# Fitting an Antibody to a DUF2147 Domain-Containing Protein

How do you grip a surface that is positively charged in one place and greasy right beside it? Our target, a DUF2147 domain-containing protein from Sphingobacteriaceae, poses that problem: strands bearing lysine and arginine lie next to a loop rich in isoleucine and leucine.

Here is the target: MKYLSILLLFTAISFSGFSQNKDAILGQWVNASGEAHIEIFKKSEKYFGKIVWLKDPKDDKGANKTDIKNPDPDLKSKPIMGLELLRDFVYDDGKWTDGKIYDPKSGKTYSCNITEKSNGQLNIRGYIGISLIGRSEVWKRVK

And here is our starting antibody Fv: VH: QVQLVETGGGLVQPGGSLRLSCEASEISFSNYWMTWVRQAPGKGLEWVSLINPDGQTLLSDSLKGRFTVSRDNSKNTMNLEMNSLRAGDTAVYYCARNPSPGDGIMDVWGQGTTVTVSS VL: AIQLTQSPSSLSASVGDRVTITCQATHDIGDALNWYQQKPGKAPKLLIYDADNLETGVPSRFSGSGFGTTFTFTISSLQPEDIATYFCHQDYDNSIIFGPGTKVEIK

Here is the predicted structure of the unmutated complex.
Amino acid sequence: MKYLSILLLFTAISFSGFSQNKDAILGQWVNASGEAHIEIFKKSEKYFGKIVWLKDPKDDKGANKTDIKNPDPDLKSKPIMGLELLRDFVYDDGKWTDGKIYDPKSGKTYSCNITEKSNGQLNIRGYIGISLIGRSEVWKRVK
Amino acid sequence: QVQLVETGGGLVQPGGSLRLSCEASEISFSNYWMTWVRQAPGKGLEWVSLINPDGQTLLSDSLKGRFTVSRDNSKNTMNLEMNSLRAGDTAVYYCARNPSPGDGIMDVWGQGTTVTVSS
Amino acid sequence: AIQLTQSPSSLSASVGDRVTITCQATHDIGDALNWYQQKPGKAPKLLIYDADNLETGVPSRFSGSGFGTTFTFTISSLQPEDIATYFCHQDYDNSIIFGPGTKVEIK
Repeated sequence: MKYLSILLLFTAISFSGFSQNKDAILGQWVNASGEAHIEIFKKSEKYFGKIVWLKDPKDDKGANKTDIKNPDPDLKSKPIMGLELLRDFVYDDGKWTDGKIYDPKSGKTYSCNITEKSNGQLNIRGYIGISLIGRSEVWKRVK
Repeated sequence: QVQLVETGGGLVQPGGSLRLSCEASEISFSNYWMTWVRQAPGKGLEWVSLINPDGQTLLSDSLKGRFTVSRDNSKNTMNLEMNSLRAGDTAVYYCARNPSPGDGIMDVWGQGTTVTVSS
Repeated sequence: AIQLTQSPSSLSASVGDRVTITCQATHDIGDALNWYQQKPGKAPKLLIYDADNLETGVPSRFSGSGFGTTFTFTISSLQPEDIATYFCHQDYDNSIIFGPGTKVEIK
């Protein structure tokens, strides 16, 4: 099972064993760059995430930013605000796995797993097939 | 209670071939990424290969062309085919489980099987 | 390619001492640095993953920290059963390598 932060665990050495809270991921998170907030939510037994805040929501012409790098031409005009970038994660033994993360800056989609760090932050790790691509981010809960 | 057991080690002459097998005791073996790691006598750990449930593989650059990793999910086994063996391949060979897709960490290890390459 | 070094290569300490081992990477690997314990004659055992996460069932005297290129592994109060070699390991990219190890002995 996942561990909480060291300070939080000192009072409860394995004591509740925490049925590890598959819903601990829910809520709003600041991505590593600080440029977006992502709301993680659950549908059925799967987890998803959508952009709910942008530091710079307008493009150079004063219009709302759109998904211009999307490989599907029909989706390039869709707004970045509200974009569902995390899809189809399932909880498995302390991690959220088998999901996808879409990066609107590049238009690329990666396989992804998410781990809760001991301090309550999220480790977001992207990969392609069996290739470890050197892409990992830490997200912090919105306060 | 996941257990991994390596077999197939032994004494082999330089230039020879050997096939190692790793058998898991748990039915869910087919869902995991799996790893081979080796350790020469008195030396550190050296990553050898990684294989995912779909049979895609990564091998250490120095071992490409000589070693091949494969798996049979219906039998809960992973195999390492070693060809053109050299004295430098003498090691204990461990199989290990990677607990999550996309991670290279190894949370369950076998006891290892010893390969000795000598005349 | 990413390379890892560890210091010291070996150490001897008394029961109850604080022990610190350092691992350095040649490249920024974020938090993708893990720590394994290998007791004599045994297979390695995962202790710490992603720099600072304690694996299930590992005693709280073990801890890790670091980000980027420099990582620290600490045993807050050395116990007799901690005699082992400790390896750092990176899984940031496909080069997946271990550090050279640090042998820990008790006086």

Binder residues carry H: for the heavy chain or L: for the light, and unprefixed residues belong to the target. Numbering is sequential along each chain. Every structure and outcome here comes from computation, with nothing measured. Each round alters the incumbent, the best design so far, and its changes are kept only if they improve on it.

## Round 1

Once H:Leu50→Val + L:Thr56→Ile + L:Tyr92→Ser is in the sequence, predicted affinity falls. In the incumbent, H:Leu50 rests against Ile130, while L:Tyr92 packs and hydrogen-bonds with Gly134. Smaller side chains may loosen that hold, but the variant cannot be placed reliably.

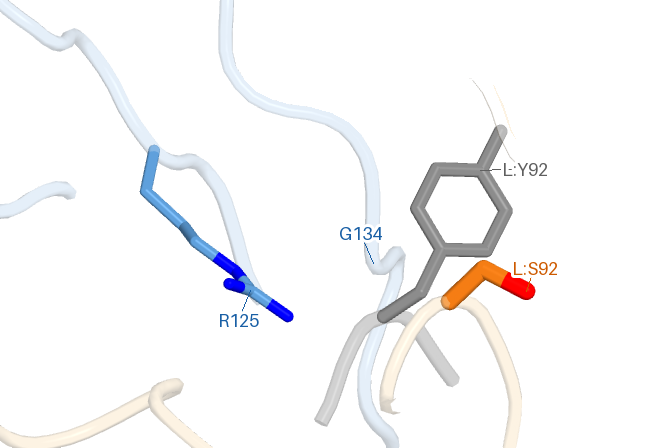
L:Tyr92→Ser near Arg125 and Gly134, with the old side chain gray, the new one orange and target residues blue. The close-ups each come from a single predicted structure, whose polar contacts are dashed; some don't hold up in repeat predictions, and the text doesn't count them.

## Round 2

Here H:Gly102→Phe + H:Ile105→Leu + L:Leu54→Phe sharply lowers predicted binding. The backbone of H:Gly102 originally hydrogen-bonds to Arg125. A phenyl ring may not fit there, though without a dependable model of this complex, that remains a guess.

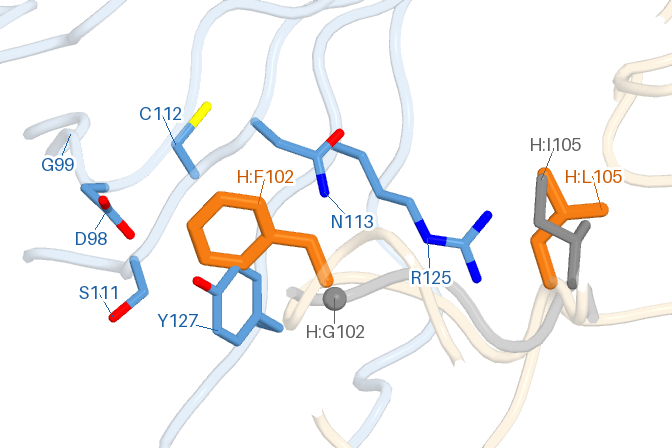
H:Gly102→Phe + H:Ile105→Leu, laid onto the earlier pose, near Asn113, Arg125 and Tyr127.

## Round 3

We flag L:Asp31→Tyr + L:Glu55→His + L:Asn94→Asp for a large predicted affinity loss. The changes remove an acid paired with Lys117 and put charge where L:Asn94 hydrogen-bonds to Ser131 and the Leu132 backbone. Either could hurt, but the new geometry is uncertain.

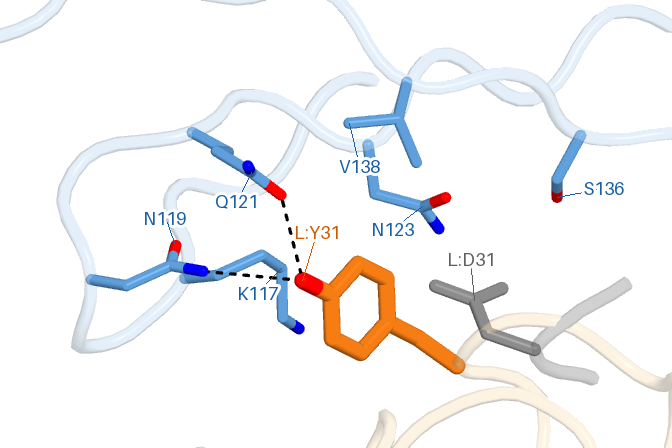
L:Asp31→Tyr beside Lys117, Asn123 and Ser136.

## Round 4

Against the target, the H:Asp103→Thr form is predicted to outperform the incumbent, and replaces it. This CDR-H3 aspartate forms salt bridges with Lys95 and Arg125, whereas threonine only brushes Asn113, Arg125 and Leu132. So contacts alone don't explain the gain. Perhaps stripping water from the carboxylate costs more than its bridges repay.

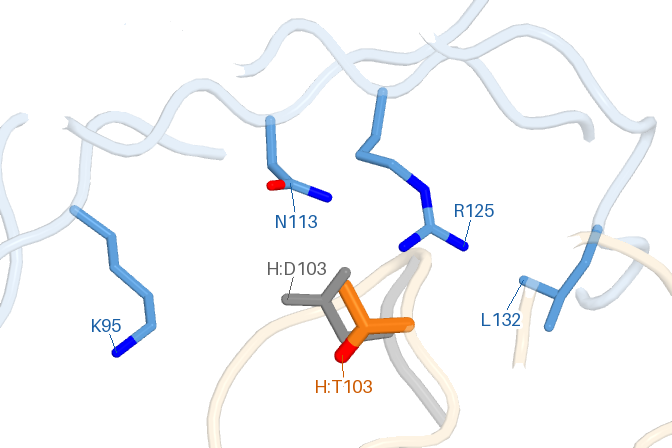
H:Asp103→Thr among Lys95, Asn113, Arg125 and Leu132.

## Round 5

Modelling H:Leu58→Trp + H:Pro101→Gln + L:Asp93→Gln suggests much poorer binding. In the incumbent, H:Leu58 meets Ile130, while H:Pro101 lies against Thr97 and Tyr127. Losing proline's rigidity might unsettle CDR-H3, but no trustworthy arrangement emerges to check this.

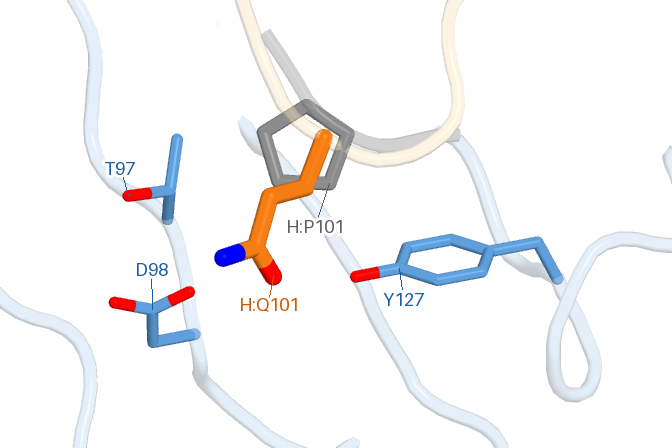
H:Pro101→Gln, overlaid on the earlier pose, near Thr97 and Tyr127.

## Round 6

The H:Gly104→Thr + L:Asp31→Asn + L:Asn94→Met variant, modelled with the target, seems a far weaker binder. Its placement is unclear. Chemically, though, asparagine cannot keep the salt bridge from L:Asp31 to Lys117, and methionine lacks the amide that L:Asn94 offers Ser131.

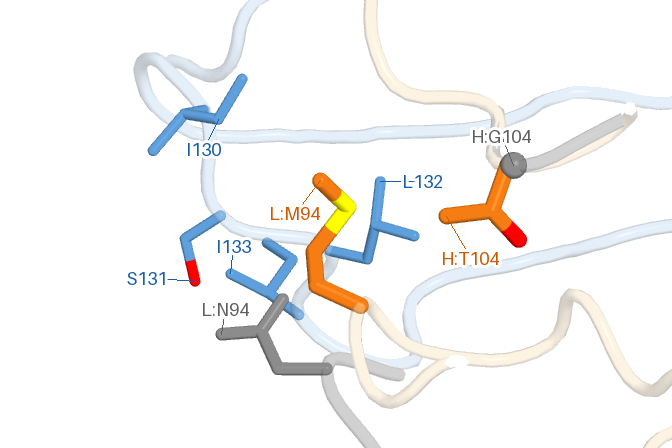
L:Asn94→Met + H:Gly104→Thr, set on the earlier pose, near Ser131 and Leu132.

## Round 7

With L:Asp31→Tyr + L:Asn53→Asp + L:Asn94→Asp in place, we expect much lower affinity. The original residues engage Lys117, Ser118 and Ser131, among others, and their replacements' contacts are unresolved. Two changes recur from round 3, which casts suspicion on them without isolating either.

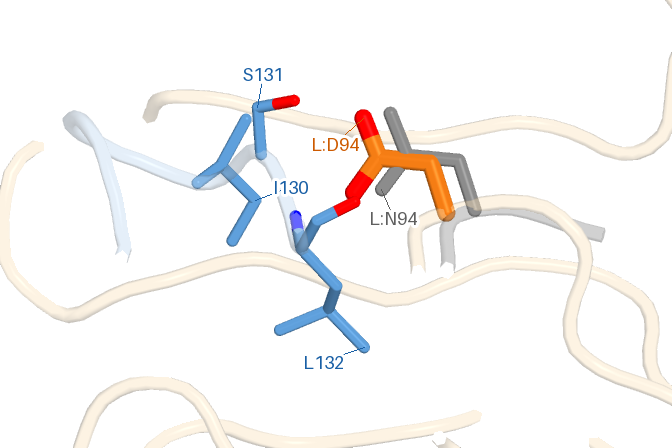
L:Asn94→Asp, superimposed on the earlier pose, beside Ile130, Ser131 and Leu132.

## Round 8

Here L:Asp50→Ser lowers computed binding. The CDR-L2 aspartate makes a backbone hydrogen bond with Lys117 and also bonds to Asn123, while serine merely grazes Lys117. L:Asn53 loses its packing against that lysine too. New contacts, from L:Asp52 to Ser118 and L:Phe67 to Val138, apparently fail to compensate.

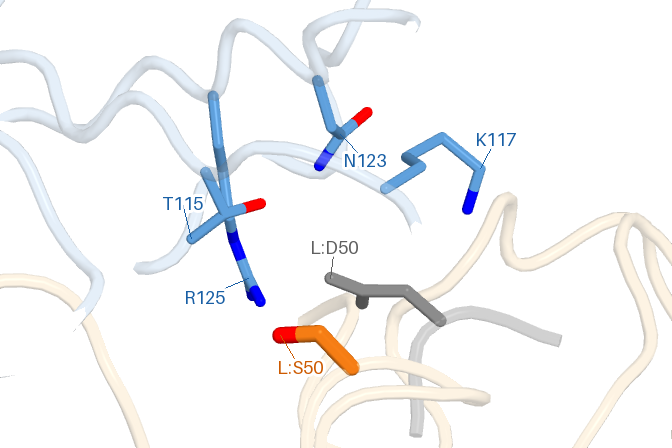
L:Asp50→Ser near Lys117, Asn123 and Arg125.

## Round 9

We flag H:Pro99→Leu + H:Ser100→Leu + L:Asn53→Asp for a predicted affinity gain, and this becomes the incumbent. H:Leu99 packs against Lys95, which proline hardly reaches, and H:Leu100 extends beyond Lys95 to Asn113 and Thr115. L:Asp53 keeps asparagine's contacts and adds a salt bridge to Lys117, although H:Pro101 slips off Tyr127.

Remember that lysine offers both a hydrocarbon stem and a charged tip. Leucine suits one and aspartate the other, but we cannot divide the credit among these changes.

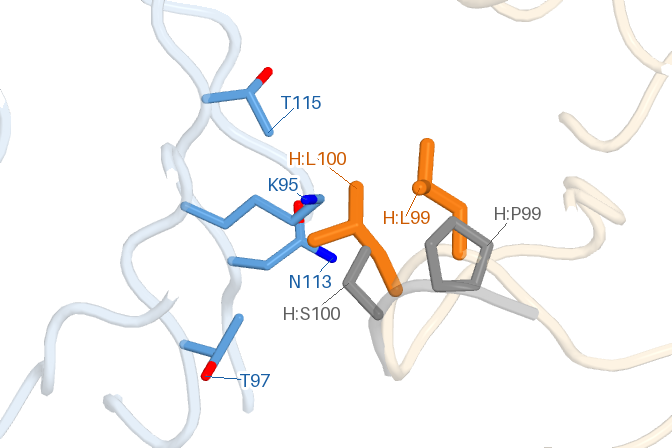
H:Ser100→Leu + H:Pro99→Leu beside Lys95, Thr97, Asn113 and Thr115.

## Round 10

The H:Leu50→Met + H:Gly102→Asp + L:Asp50→Trp form performs far worse than the incumbent in the prediction. By now L:Asp50 also forms a salt bridge with Arg125, which tryptophan cannot do. Replacing H:Gly102 might add crowding, though the model settles on no clear arrangement.

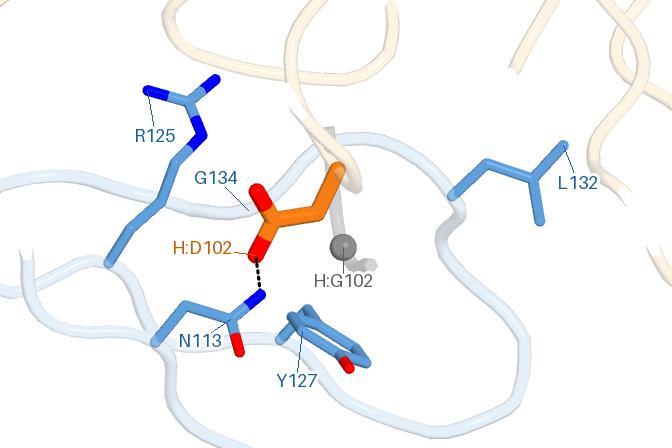
H:Gly102→Asp among Asn113, Arg125, Tyr127 and Leu132.

## Round 11

Modelling L:Ala32→Asp suggests poorer binding. This CDR-L1 alanine scarcely meets Arg125, whereas aspartate bridges to it and hydrogen-bonds to Ser136. But despite further gains nearby, L:Asp50 loses its own Arg125 bridge, and CDR-H3 loses packing against Thr97 and Thr115. The acids may be competing for the same arginine.

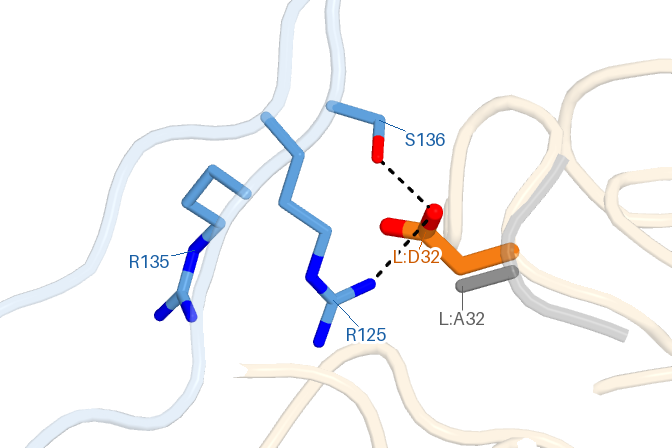
L:Ala32→Asp near Arg125, Arg135 and Ser136.

## Round 12

The H:Thr57→Ser variant, modelled in complex, seems to bind about equally well, so the incumbent stays. Either residue at this CDR-H2 position only skims Ile130, suggesting that threonine's methyl group contributes little.

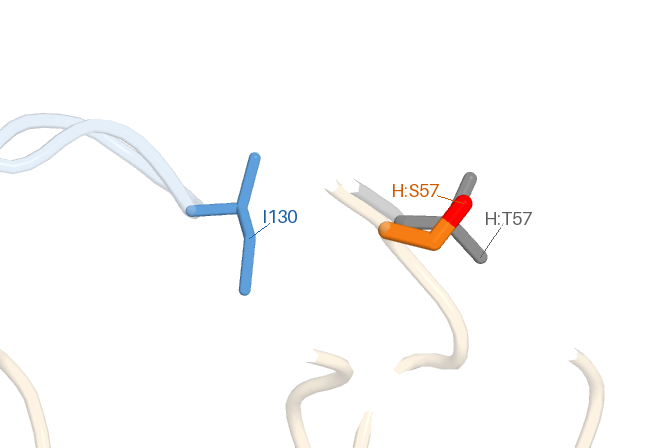
H:Thr57→Ser beside Ile130.

## Round 13

Once H:Pro101→Thr + H:Gly102→Ser + L:Asp50→Asn is introduced, predicted affinity drops steeply. We give up the proline against Thr97, the glycine near Tyr127 and the charge facing Arg125. Loop shape and charge pairing could both suffer, but there is no reliable structure to tell us.

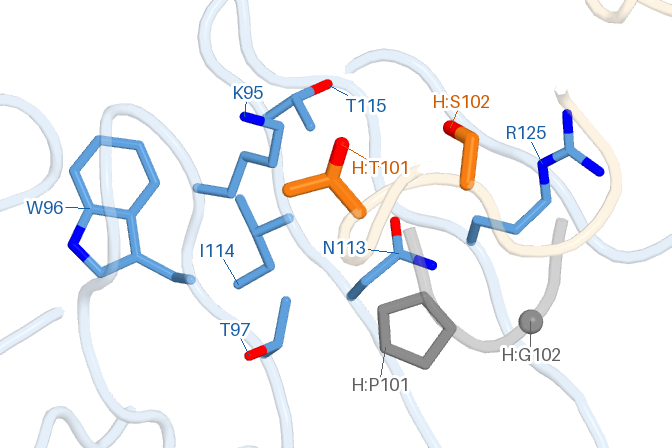
H:Pro101→Thr + H:Gly102→Ser, laid onto the earlier pose, near Thr97, Asn113 and Arg125.

## Round 14

Here L:Ile96→Asn greatly lowers predicted binding. The CDR-L3 isoleucine nestles against Leu132, while asparagine hardly reaches it, and H:Pro101 also loses its packing with Thr97. Because this change comes alone, it is good evidence that Leu132 prefers a nonpolar partner here.

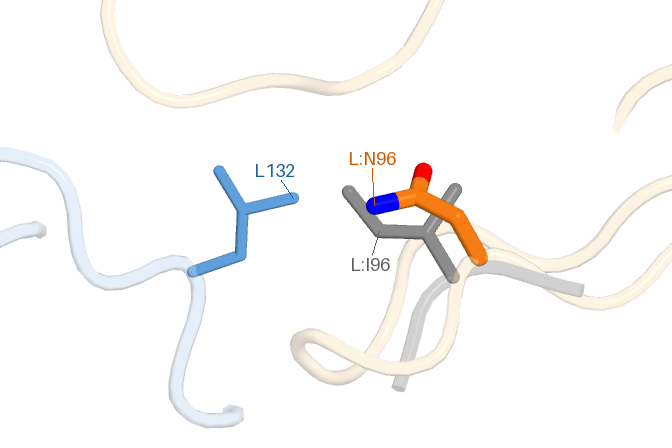
L:Ile96→Asn beside Leu132.

## Round 15

We flag H:Gln56→Tyr + L:Asp53→Asn + L:Asn94→Leu for a large computed loss of affinity. In the incumbent, these positions meet Ile130, Lys117 and Ser131, respectively. The variant's placement is doubtful, but removing a salt-bridging acid and a hydrogen-bonding amide plausibly contributes.

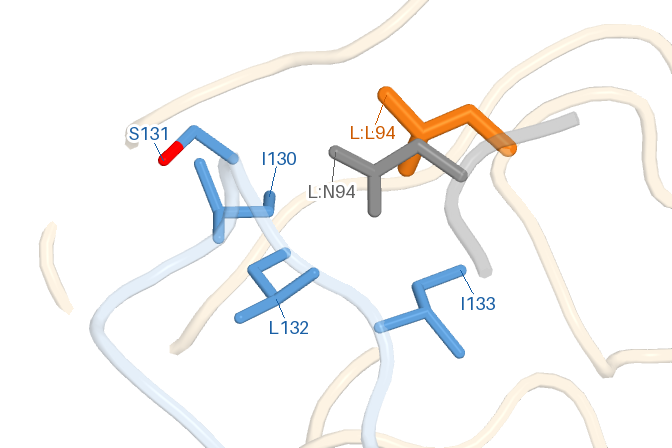
L:Asn94→Leu near Ser131, Leu132 and Ile133.

## Round 16

Against the target, the H:Leu50→Ile + H:Thr57→Pro + L:Asp93→Met form is predicted to fall far short of the incumbent. L:Met93 gains a backbone hydrogen bond with Ile133, yet backbone bonds from L:Asp91 to Arg125 and L:Tyr92 to Gly134 disappear. H:Ile50 also touches Ile130 more lightly than leucine does. CDR-L3 may have shifted at a net cost.

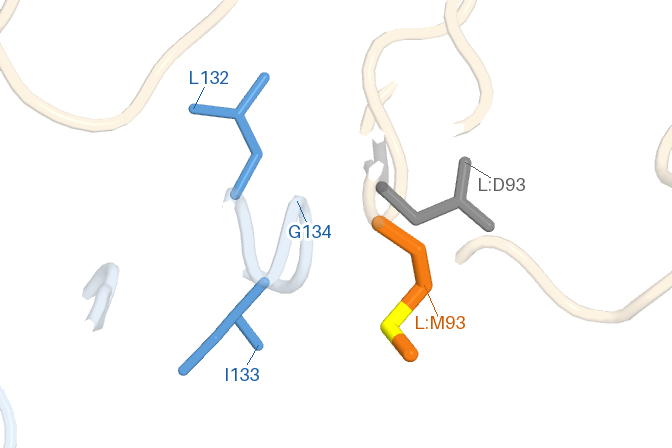
L:Asp93→Met beside Leu132, Ile133 and Gly134.

## Round 17

Modelling H:Leu100→Asn + L:Asp52→Trp + L:Asn94→Gln suggests much poorer binding. Glutamine preserves the hydrogen bonds to Ser131 and Leu132. However, tryptophan trades a Lys117 salt bridge for packing, H:Asn100 no longer covers Asn113 and Thr115, and H:Leu99 comes off Lys95. Those losses are plausible causes, though none is isolated.

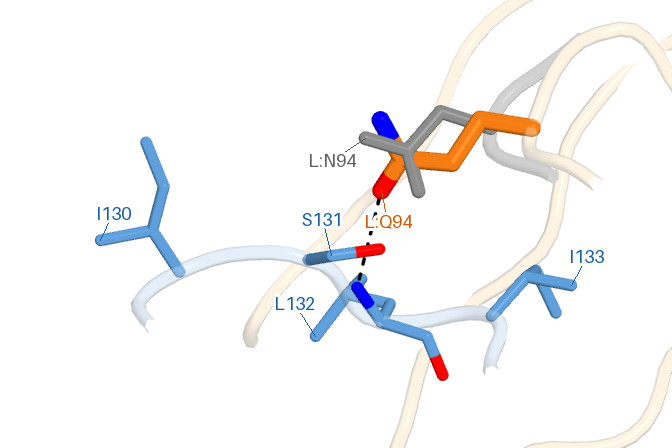
L:Asn94→Gln near Ser131, Leu132 and Ile133.

## What this target wants

The best design overall is the one from round 9: VH: QVQLVETGGGLVQPGGSLRLSCEASEISFSNYWMTWVRQAPGKGLEWVSLINPDGQTLLSDSLKGRFTVSRDNSKNTMNLEMNSLRAGDTAVYYCARNLLPGTGIMDVWGQGTTVTVSS VL: AIQLTQSPSSLSASVGDRVTITCQATHDIGDALNWYQQKPGKAPKLLIYDADDLETGVPSRFSGSGFGTTFTFTISSLQPEDIATYFCHQDYDNSIIFGPGTKVEIK

It carries H:Pro99→Leu + H:Ser100→Leu + H:Asp103→Thr + L:Asn53→Asp, has a confidently modelled interface, and is predicted to bind far better than the start.

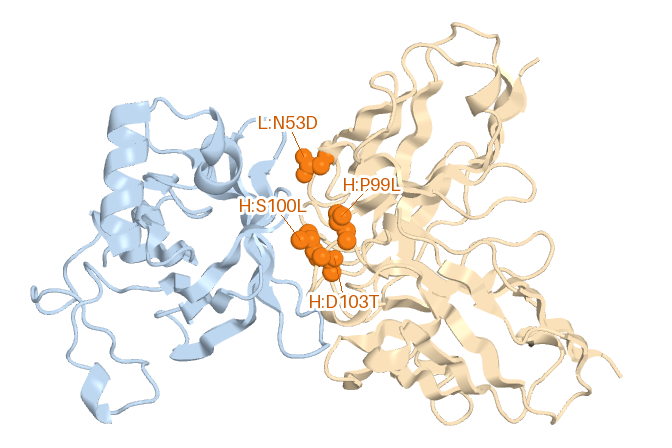
The whole final complex, with the target pale blue, the binder pale orange and side chains that differ from the start as orange spheres.

On the target's loop, the predictions favor nonpolar partners: H:Trp33, H:Leu50 and H:Leu58 around Ile130 and, with the most direct evidence, L:Ile96 against Leu132. L:Tyr92 and L:Asn94 supply hydrogen bonds alongside.

On the strands, they favor light-chain aspartates at 31, 52 and 53 for Lys117, and at 50 and 91 for Arg125. The facing stretch of CDR-H3 fares best uncharged, with leucines at 99 and 100 and threonine at 103. Keeping H:Pro101, H:Gly102 and L:Asn94 looks prudent, although they are only ever changed in combinations.

Finally, the predictions argue against making L:Ile96 polar, trimming L:Asp50, or crowding extra acids around Arg125. On this surface, an added salt bridge has to be weighed against the contacts it displaces.